The nanobody covered a patch of nuclear transport factor 2 from Schistosomatidae where helices, strands and loops meet, placing hydrophobic side chains beside polar ones. None of these binders was made or assayed, and all structures and binding effects are predictions.

Target sequence: MSNYMLYPENYHELGASFVTQYYHFMQVDRNSVDTFYHPQARMTYEGQEIVGKDKIAEKFRSLPANTIQIVTTSVDVHPCENSILILVRGQLKCDEDPILPFCEMFFLRKFGNCFLISDSMFRLSLHNF

Starting nanobody: EVQLVESGGGTVQPGGSLRLSCEVSGTISDILIAGWDRQAPGKQRELVATIPGERFPDYADSVKGRFAISRDKDKNTVYLEMNNLKPEDTAVYYCDVFYSTDPDGNTDDSWGQGTQVTVSS

Folding the sequences together gives this model.
């Protein structure tokens, strides 16, 4: 039976490696995180839609936090055609503020010989209000 | 127009070293991803190394620890340092880039014509 879906054979490894690297750099070198994004990537951040790598970088620079600590709780990775869909649940702590749960989705598409984020969505998971 | 010119190929003995260079010229705004592929006779082209930006190099398992990809400060030249070369590394090596054509974020990709690397006893 032929495989009717084309996808990266090692999509679990690719997704796990991406998540590890992305949050590492978000914590230690937030100014370099834009290199994960396609120049025309779309990010929705707490309902705000931002298009373009430069505007996404500006959003990260504007976050009112000197330090960000991130712990991933779960990472789900699916292949989707020639792309990778990633769902992350985790917790973050900005400076001395309370720990907040979050959910983040990444859609990685292949450009040249590497995957870049074409779309992402970030939400605080504030379910108790 | 964008041109990629590879150089640095040649014939070496097993265990030898070569440094490949890829000069990217033409109207570009930024090189977003650089890489090297290779194609041995009768084989499919395979990824050797890739580097998005200057920080996240990745390598094929067959070359890890022996090859190093890098870019210079102006980001218009890409290098592949190849050490401890083996006969199975014999191939045509192609430089490839994914780049921005303008500040509006339009992109394109290009390959070079390749440079021959031969590792023979």
């Amino acid at each position: 039976m032929s495989n009717y879906m084309l996808y990266p054979e090692n999509y679990h490894e690719l997704g796990a490696s991406f998540v590890t690297q992305y949050y590492h750099f978000m914590q230690v070198d937030r100014n370099s995180v834009d290199t994960f994004y396609h120049p025309q990537a779309r990010m929705t951040y707490e309902g705000q839609e931002i298009v373009g790598k430069d505007k996404i970088a500006e959003k990260f620079r504007s976050l009112p936090a000197n330090t960000i600590q991130i712990v991933t709780t779960s990472v789900d990775v699916h292949p989707c055609e020639n792309s990778i869909l990633i769902l992350v649940r985790g917790q973050l702590k900005c400076d001395e503020d309370p720990i907040l749960p979050f959910c983040e989705m990444f859609f990685l598409r292949k450009f040249g010989n590497c995957f870049l984020i074409s779309d992402s969505m970030f939400r605080l998971s504030l379910h108790n209000f | 127009e964008v041109q990629l010119v590879e150089s640095g190929g040649g014939t070496v003995q097993p265990g030898g070293s070569l440094r490949l260079s890829c000069e990217v010229s033409g109207t570009i705004s930024d090189i977003l991803i650089a890489g090297w592929d290779r194609q041995a006779p009768g084989k499919q082209r395979e990824l050797v190394a890739t580097i998005p930006g200057e920080r996240f190099p990745d390598y094929a398992d067959s070359v890890k620890g022996r090859f190093a990809i890098s870019r210079d400060k102006d980001k218009n030249t890409v290098y592949l340092e190849m050490n401890n070369l083996k006969p199975e590394d014999t191939a045509v090596y192609y430089c490839d880039v994914f780049y921005s054509t303008d500040p509006d974020g339009n992109t394109d990709d290009s390959w070079g014509q390749g440079t021959q690397v031969t590792v023979s006893s």

Numbering is sequential along each chain and follows no antibody scheme. Each design was built on the reference, meaning the best design so far, initially the starting nanobody.

## Design 1: position 52

In the binder's CDR2, proline 52, which rested against target Cys114, was mutated to leucine. The design ranked higher and became the reference. Leucine reached target Thr35, Phe36 and Leu116, so its longer hydrophobic side chain probably filled space between helix and strand.

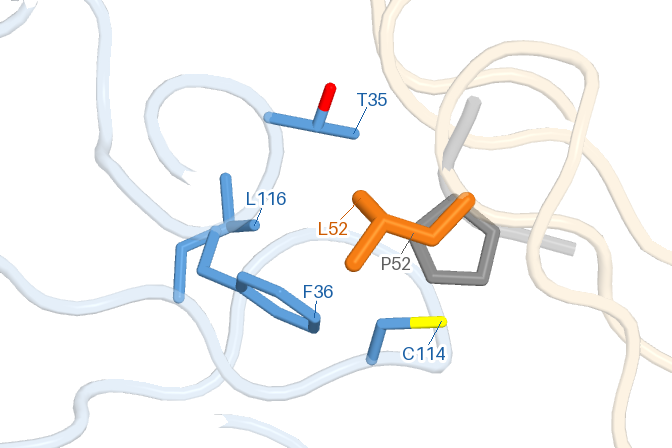
Proline 52 (gray) to leucine (orange), with target Thr35, Phe36, Cys114 and Leu116 (blue). These views use one predicted model apiece and draw its polar contacts as dashes; some don't hold up in repeat predictions, and the text doesn't count them.

## Design 2: position 98

Phenylalanine 98 in CDR3, lying against target His38 and Phe111, became leucine. The predicted effect was negative. Leucine kept only Phe111, suggesting that the ring spanned this site better. Binder Thr107 picked up His38, but binder Gly105 lost its backbone hydrogen bond to target Gln40.

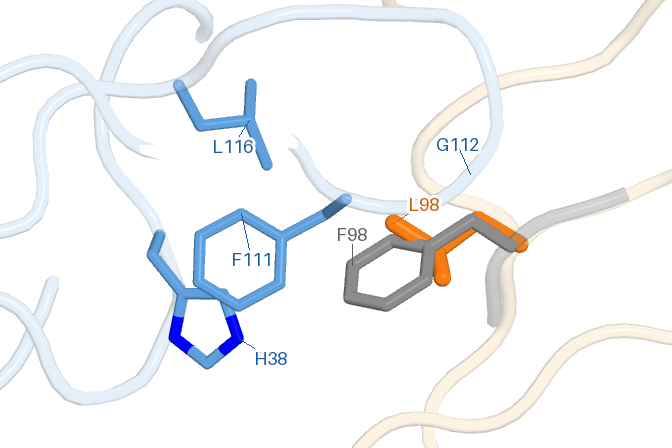
Phenylalanine 98 to leucine, with target His38 and Phe111.

## Design 3: positions 52 and 55

Leucine 52 went to tyrosine and arginine 55 to histidine. The leucine had contacted target Thr35, Phe36 and Leu116, while the arginine formed a salt bridge with target Asp29. Predicted binding was much weaker. Tyrosine lay along target Cys114, Phe115 and Leu116, hydrogen bonding to the Phe115 backbone, and histidine met target Ser32. These gains apparently could not replace the earlier helix contacts and salt bridge.

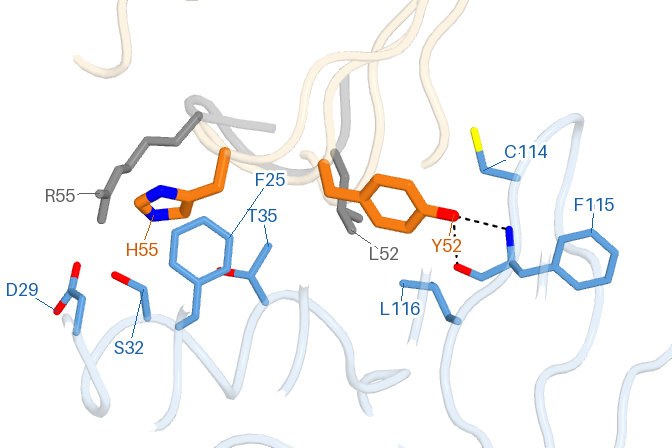
Leucine 52 to tyrosine and arginine 55 to histidine, with target Asp29, Ser32, Thr35 and Phe115.

## Design 4: positions 98 and 105

Phenylalanine 98, against target His38 and Phe111, became asparagine, and glycine 105, hydrogen bonded to target Gln40, became glutamine. The design ranked far lower and could not be placed reliably. Losing either the ring's nonpolar surface or glycine's flexibility may have contributed.

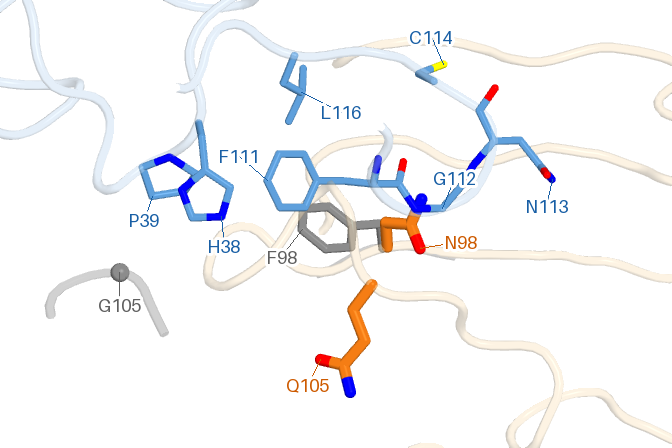
Phenylalanine 98 to asparagine and glycine 105 to glutamine, overlaid on the reference pose, with target His38, Pro39 and Phe111.

## Design 5: positions 33 and 105

Isoleucine 33 in CDR1, touching target Phe111, Cys114 and Leu116, became phenylalanine, and glycine 105, bonded to target Gln40, became isoleucine. The pair was predicted to weaken binding greatly. The binder shifted: its new ring traded target Leu116 for Gly112, its Leu52 also lost Leu116, and its Ile105 only grazed Gln40. Added bulk at either site may have displaced it.

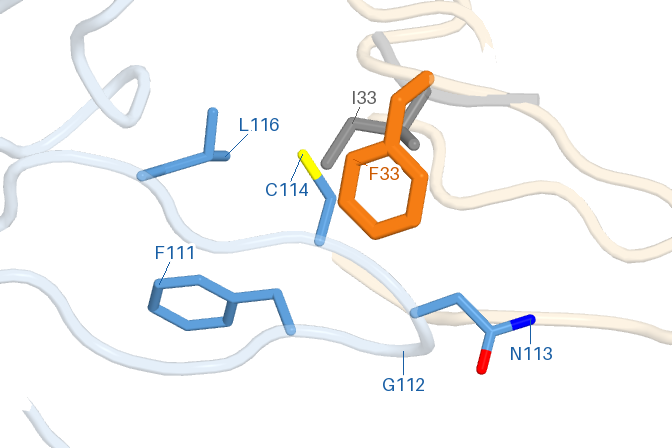
Isoleucine 33 to phenylalanine, with target Phe111, Gly112, Cys114 and Leu116.

## Design 6: positions 52 and 56

Leucine 52 went to phenylalanine and phenylalanine 56 to tyrosine. Both had contacted target Thr35 and Phe36, with binder Phe56 also reaching target Phe25. The predicted effect was strongly negative. No dependable pose emerged, perhaps because enlarging these neighbors crowded the helical surface.

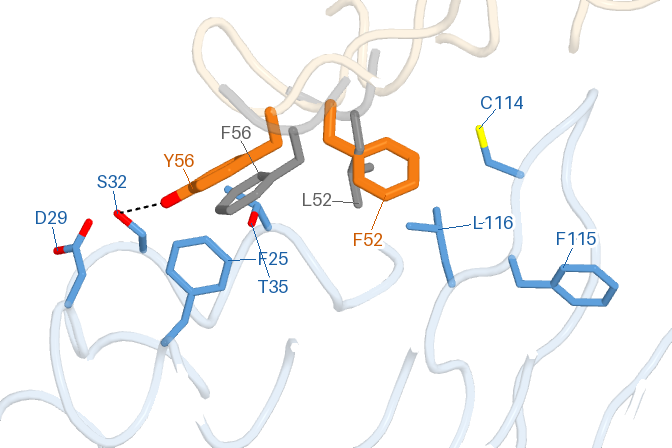
Leucine 52 to phenylalanine and phenylalanine 56 to tyrosine, with target Phe25, Thr35 and Leu116.

## Design 7: positions 32 and 98

Leucine 32, on target Pro39, became methionine, and phenylalanine 98, on target His38 and Phe111, became isoleucine. This design ranked far lower. Methionine kept Pro39, but isoleucine lost His38. The binder also lost hydrogen bonds from Asp96 to target Asn113 and from Gly105 to target Gln40, plus its Thr107 contact with Pro39. The ring may have helped position CDR3.

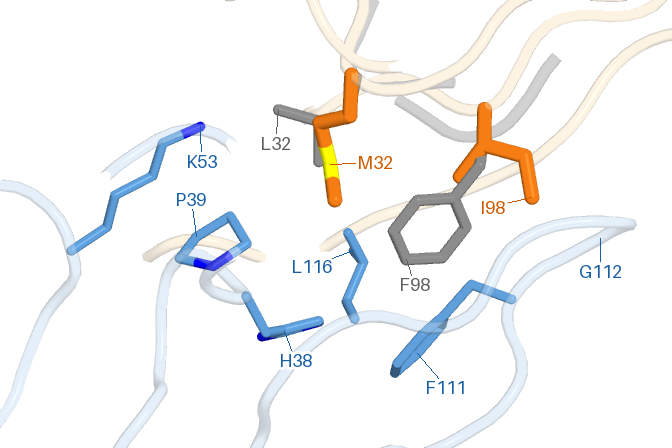
Leucine 32 to methionine and phenylalanine 98 to isoleucine, with target His38, Pro39 and Phe111.

## Design 8: positions 56 and 105

Phenylalanine 56, against target Phe25, Thr35 and Phe36, became tyrosine, and glycine 105, bonded to target Gln40, became glutamate. The design was predicted to bind much more weakly, with an uncertain placement. A buried hydroxyl or a strained loop could have been responsible.

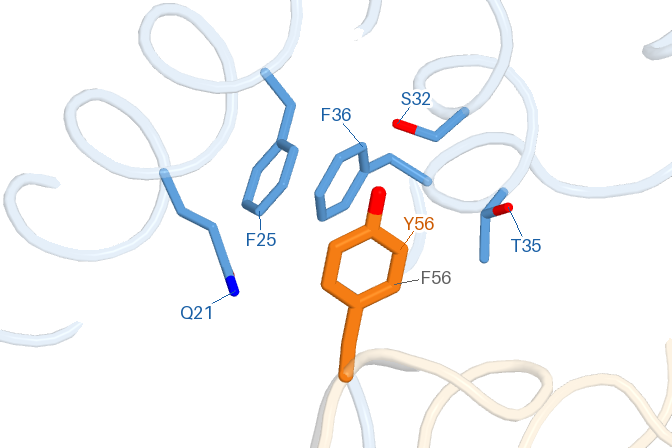
Phenylalanine 56 to tyrosine, overlaid on the reference pose, with target Phe25, Thr35 and Phe36.

## Design 9: positions 33 and 52

Isoleucine 33 went to asparagine and leucine 52 to phenylalanine, replacing side chains that shared target Leu116. The design ranked far lower and had no convincing pose. A polar amide probably suited the hydrophobic strand surface poorly, though its effect could not be separated from the ring's.

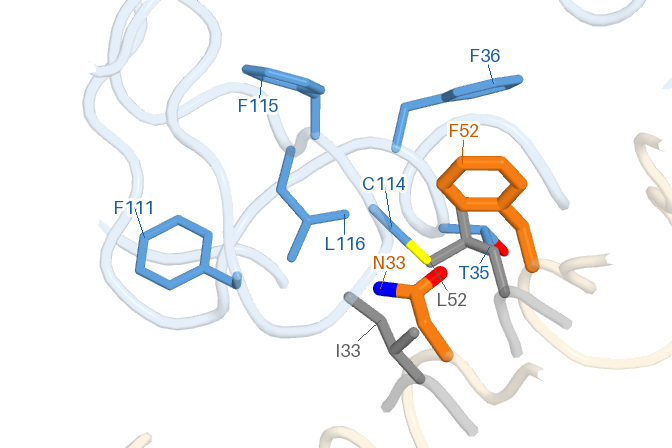
Isoleucine 33 to asparagine and leucine 52 to phenylalanine, with target Phe36, Phe111 and Leu116.

## Design 10: position 52

Leucine 52, nestled among target Thr35, Phe36 and Leu116, was mutated to alanine. This alone was predicted to weaken binding greatly, and it left the pose unresolved. A methyl group was probably too short to link helix and strand, while also lacking the original proline's rigidity.

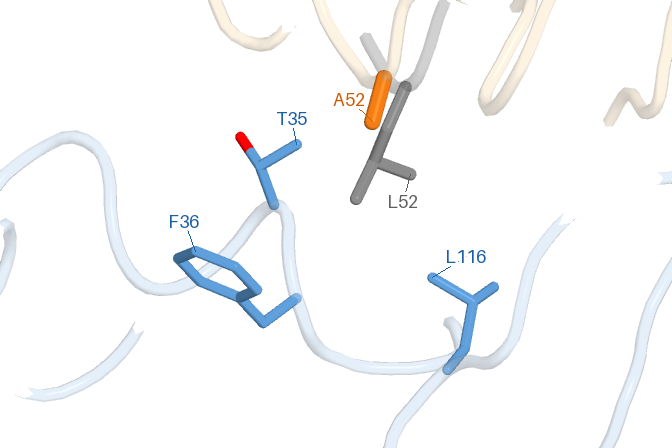
Leucine 52 to alanine, with target Thr35, Phe36 and Leu116.

## Design 11: positions 32 and 50

Leucine 32, on target Pro39, became tyrosine, and threonine 50, against target Asn113 and Cys114, became isoleucine. The design ranked lower. Tyrosine kept Pro39, though binder Thr107 lost it, and isoleucine exchanged Asn113 for target Met5 and Leu6. Tyrosine may have crowded Thr107, or threonine may have better suited polar Asn113.

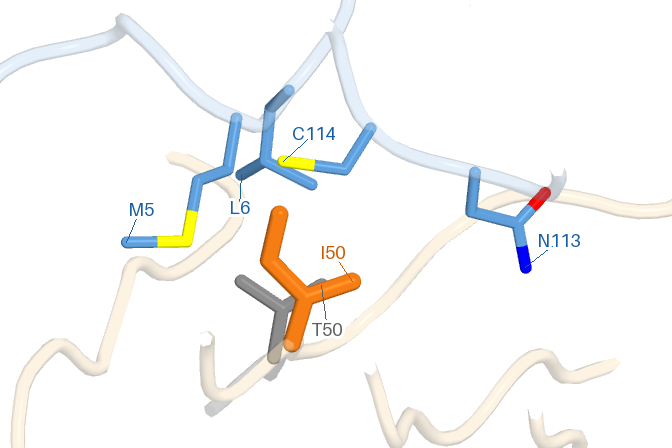
Threonine 50 to isoleucine, with target Met5, Leu6, Asn113 and Cys114.

## Design 12: positions 35 and 109

Glycine 35, without a consistent target contact, became serine, and aspartate 109, which brushed target Gly112, became glutamate. The design was predicted to bind more tightly, so both mutations joined Leu52 in the reference. Serine sat against target Asn113 and hydrogen bonded to it, while glutamate still only brushed Gly112. The new bond is a plausible explanation, but neither mutation was tried alone.

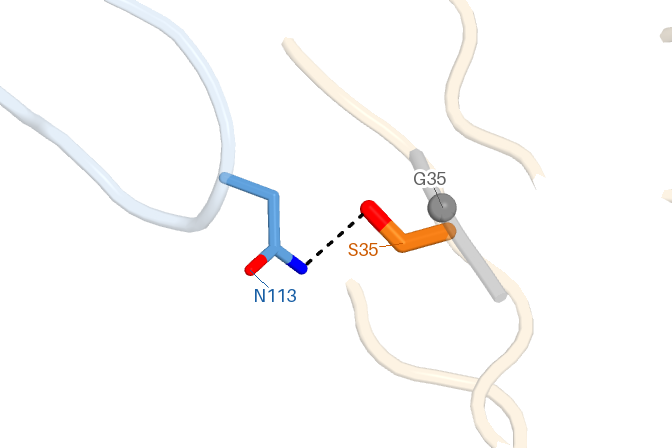
Glycine 35 to serine, with target Asn113.

## Design 13: positions 52 and 107

Leucine 52, among target Thr35, Phe36 and Leu116, became phenylalanine, and threonine 107, on target Pro39, became isoleucine. Against the new reference, the predicted effect was strongly negative. No reliable pose was available to explain it, although the ring may have been too large.

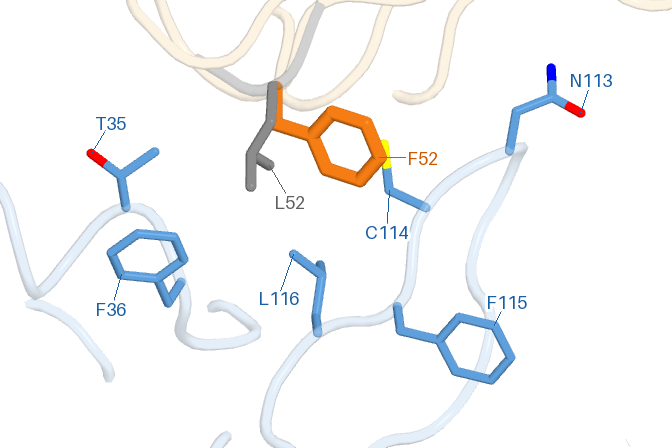
Leucine 52 to phenylalanine, overlaid on the reference pose, with target Thr35, Phe36 and Leu116.

## Design 14: positions 32 and 109

Leucine 32, on target Pro39, became phenylalanine, and glutamate 109, just reaching target Gly112, became proline. The design ranked far lower. Phenylalanine added target His38 and Leu116, while proline made no lasting contact. The binder moved, parting its Ser35 from target Asn113 and its Leu52 from target Phe36. The ring's bulk or proline's constrained backbone may have caused the shift.

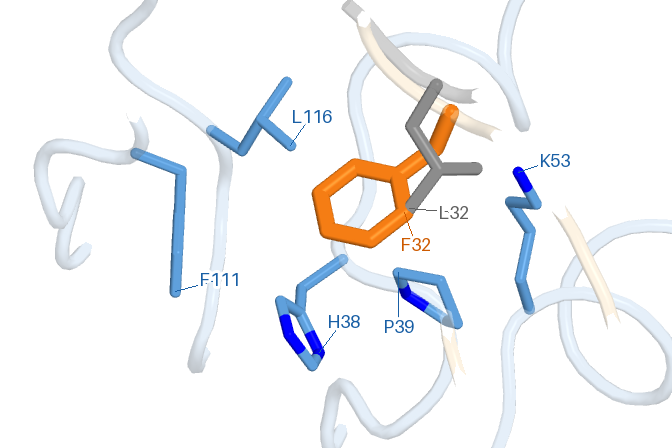
Leucine 32 to phenylalanine, with target His38, Pro39 and Leu116.

## Design 15: positions 35 and 52

Serine 35, bonded to target Asn113, returned to glycine, and leucine 52, among target Thr35, Phe36 and Leu116, became phenylalanine. Predicted binding was much weaker and the placement doubtful. Earlier references had tolerated the glycine, which makes phenylalanine the likelier cause.

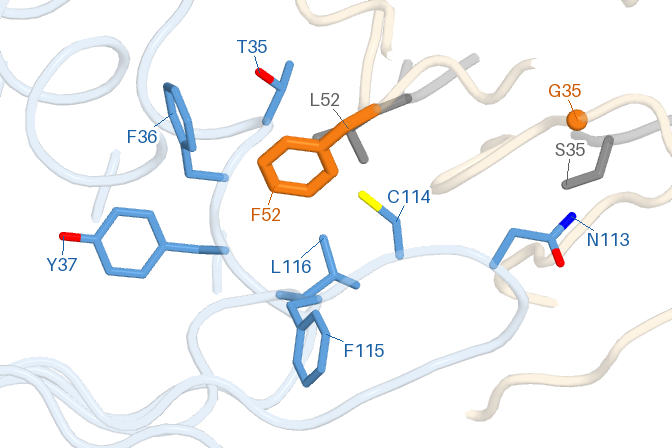
Serine 35 to glycine and leucine 52 to phenylalanine, with target Thr35, Phe36, Asn113 and Leu116.

## Design 16: positions 55 and 98

Arginine 55, paired with target Asp29, became tryptophan, and phenylalanine 98, against target His38 and Phe111, became glycine. The design ranked far lower. Tryptophan merely skimmed target Ser32 and Thr35, and glycine hardly reached Phe111. As the binder shifted, its Leu32 gained Phe111 and its Thr107 gained His38, but its Ile33 lost target Leu116 and its Gly105 lost target Gln40. The rearrangement apparently could not offset the missing salt bridge and ring.

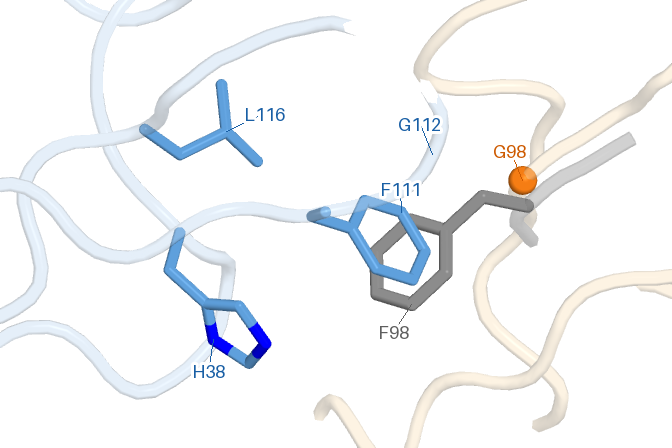
Phenylalanine 98 to glycine, with target His38 and Phe111.

## Design 17: position 109

Glutamate 109, in glancing contact with target Gly112, was mutated to tryptophan. The predicted effect was strongly negative, and no trustworthy pose emerged. So slight a contact does not explain the result; the bulky ring may have disturbed CDR3.

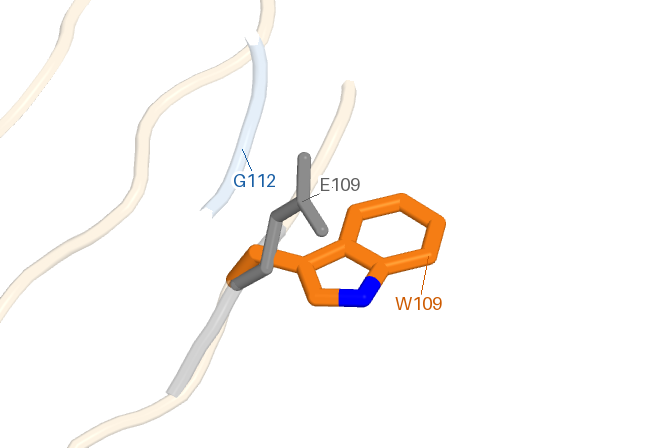
Glutamate 109 to tryptophan, overlaid on the reference pose, with target Gly112.

## The best design

Design 12 was best overall and ranked far higher than the start. It carried glycine 35 to serine, proline 52 to leucine and aspartate 109 to glutamate, and its interface was predicted with confidence.

Final nanobody: EVQLVESGGGTVQPGGSLRLSCEVSGTISDILIASWDRQAPGKQRELVATILGERFPDYADSVKGRFAISRDKDKNTVYLEMNNLKPEDTAVYYCDVFYSTDPDGNTDESWGQGTQVTVSS

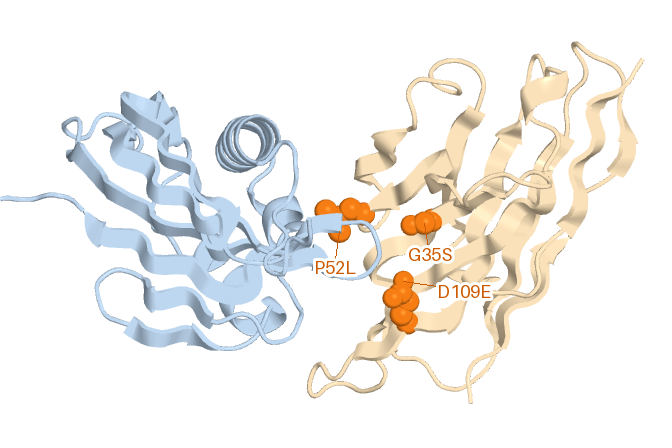
The whole complex, with the target pale blue, the binder pale orange and binder Ser35, Leu52 and Glu109 as orange spheres.

## What the predictions favor

The predictions favor a closely fitted hydrophobic center. Leucine was the preferred residue at binder position 52, linking target Thr35 and Phe36 to Leu116. Around it, binder Phe56 covered the helical surface including target Phe25, binder Ile33 lay on target Phe111, Cys114 and Leu116, and binder Phe98 spanned target His38 and Phe111. Binder Leu32 and Thr107 both rested on target Pro39.

They also favor polar partners for the target's loops: a positive charge at binder position 55 for target Asp29, binder Ser35 and Asp96 for target Asn113, and the binder's Asp104–Gly105–Asn106 stretch for hydrogen bonds to target Gln40.

Single mutations argue against alanine at binder position 52, leucine at 98 and tryptophan at 109. Paired mutations argue, less specifically, against aromatics at 32 or 52, tyrosine at 56, and replacing Ile33, Arg55, Phe98 or Gly105. New contacts did not help predicted binding when they came with a shifted pose that broke existing ones.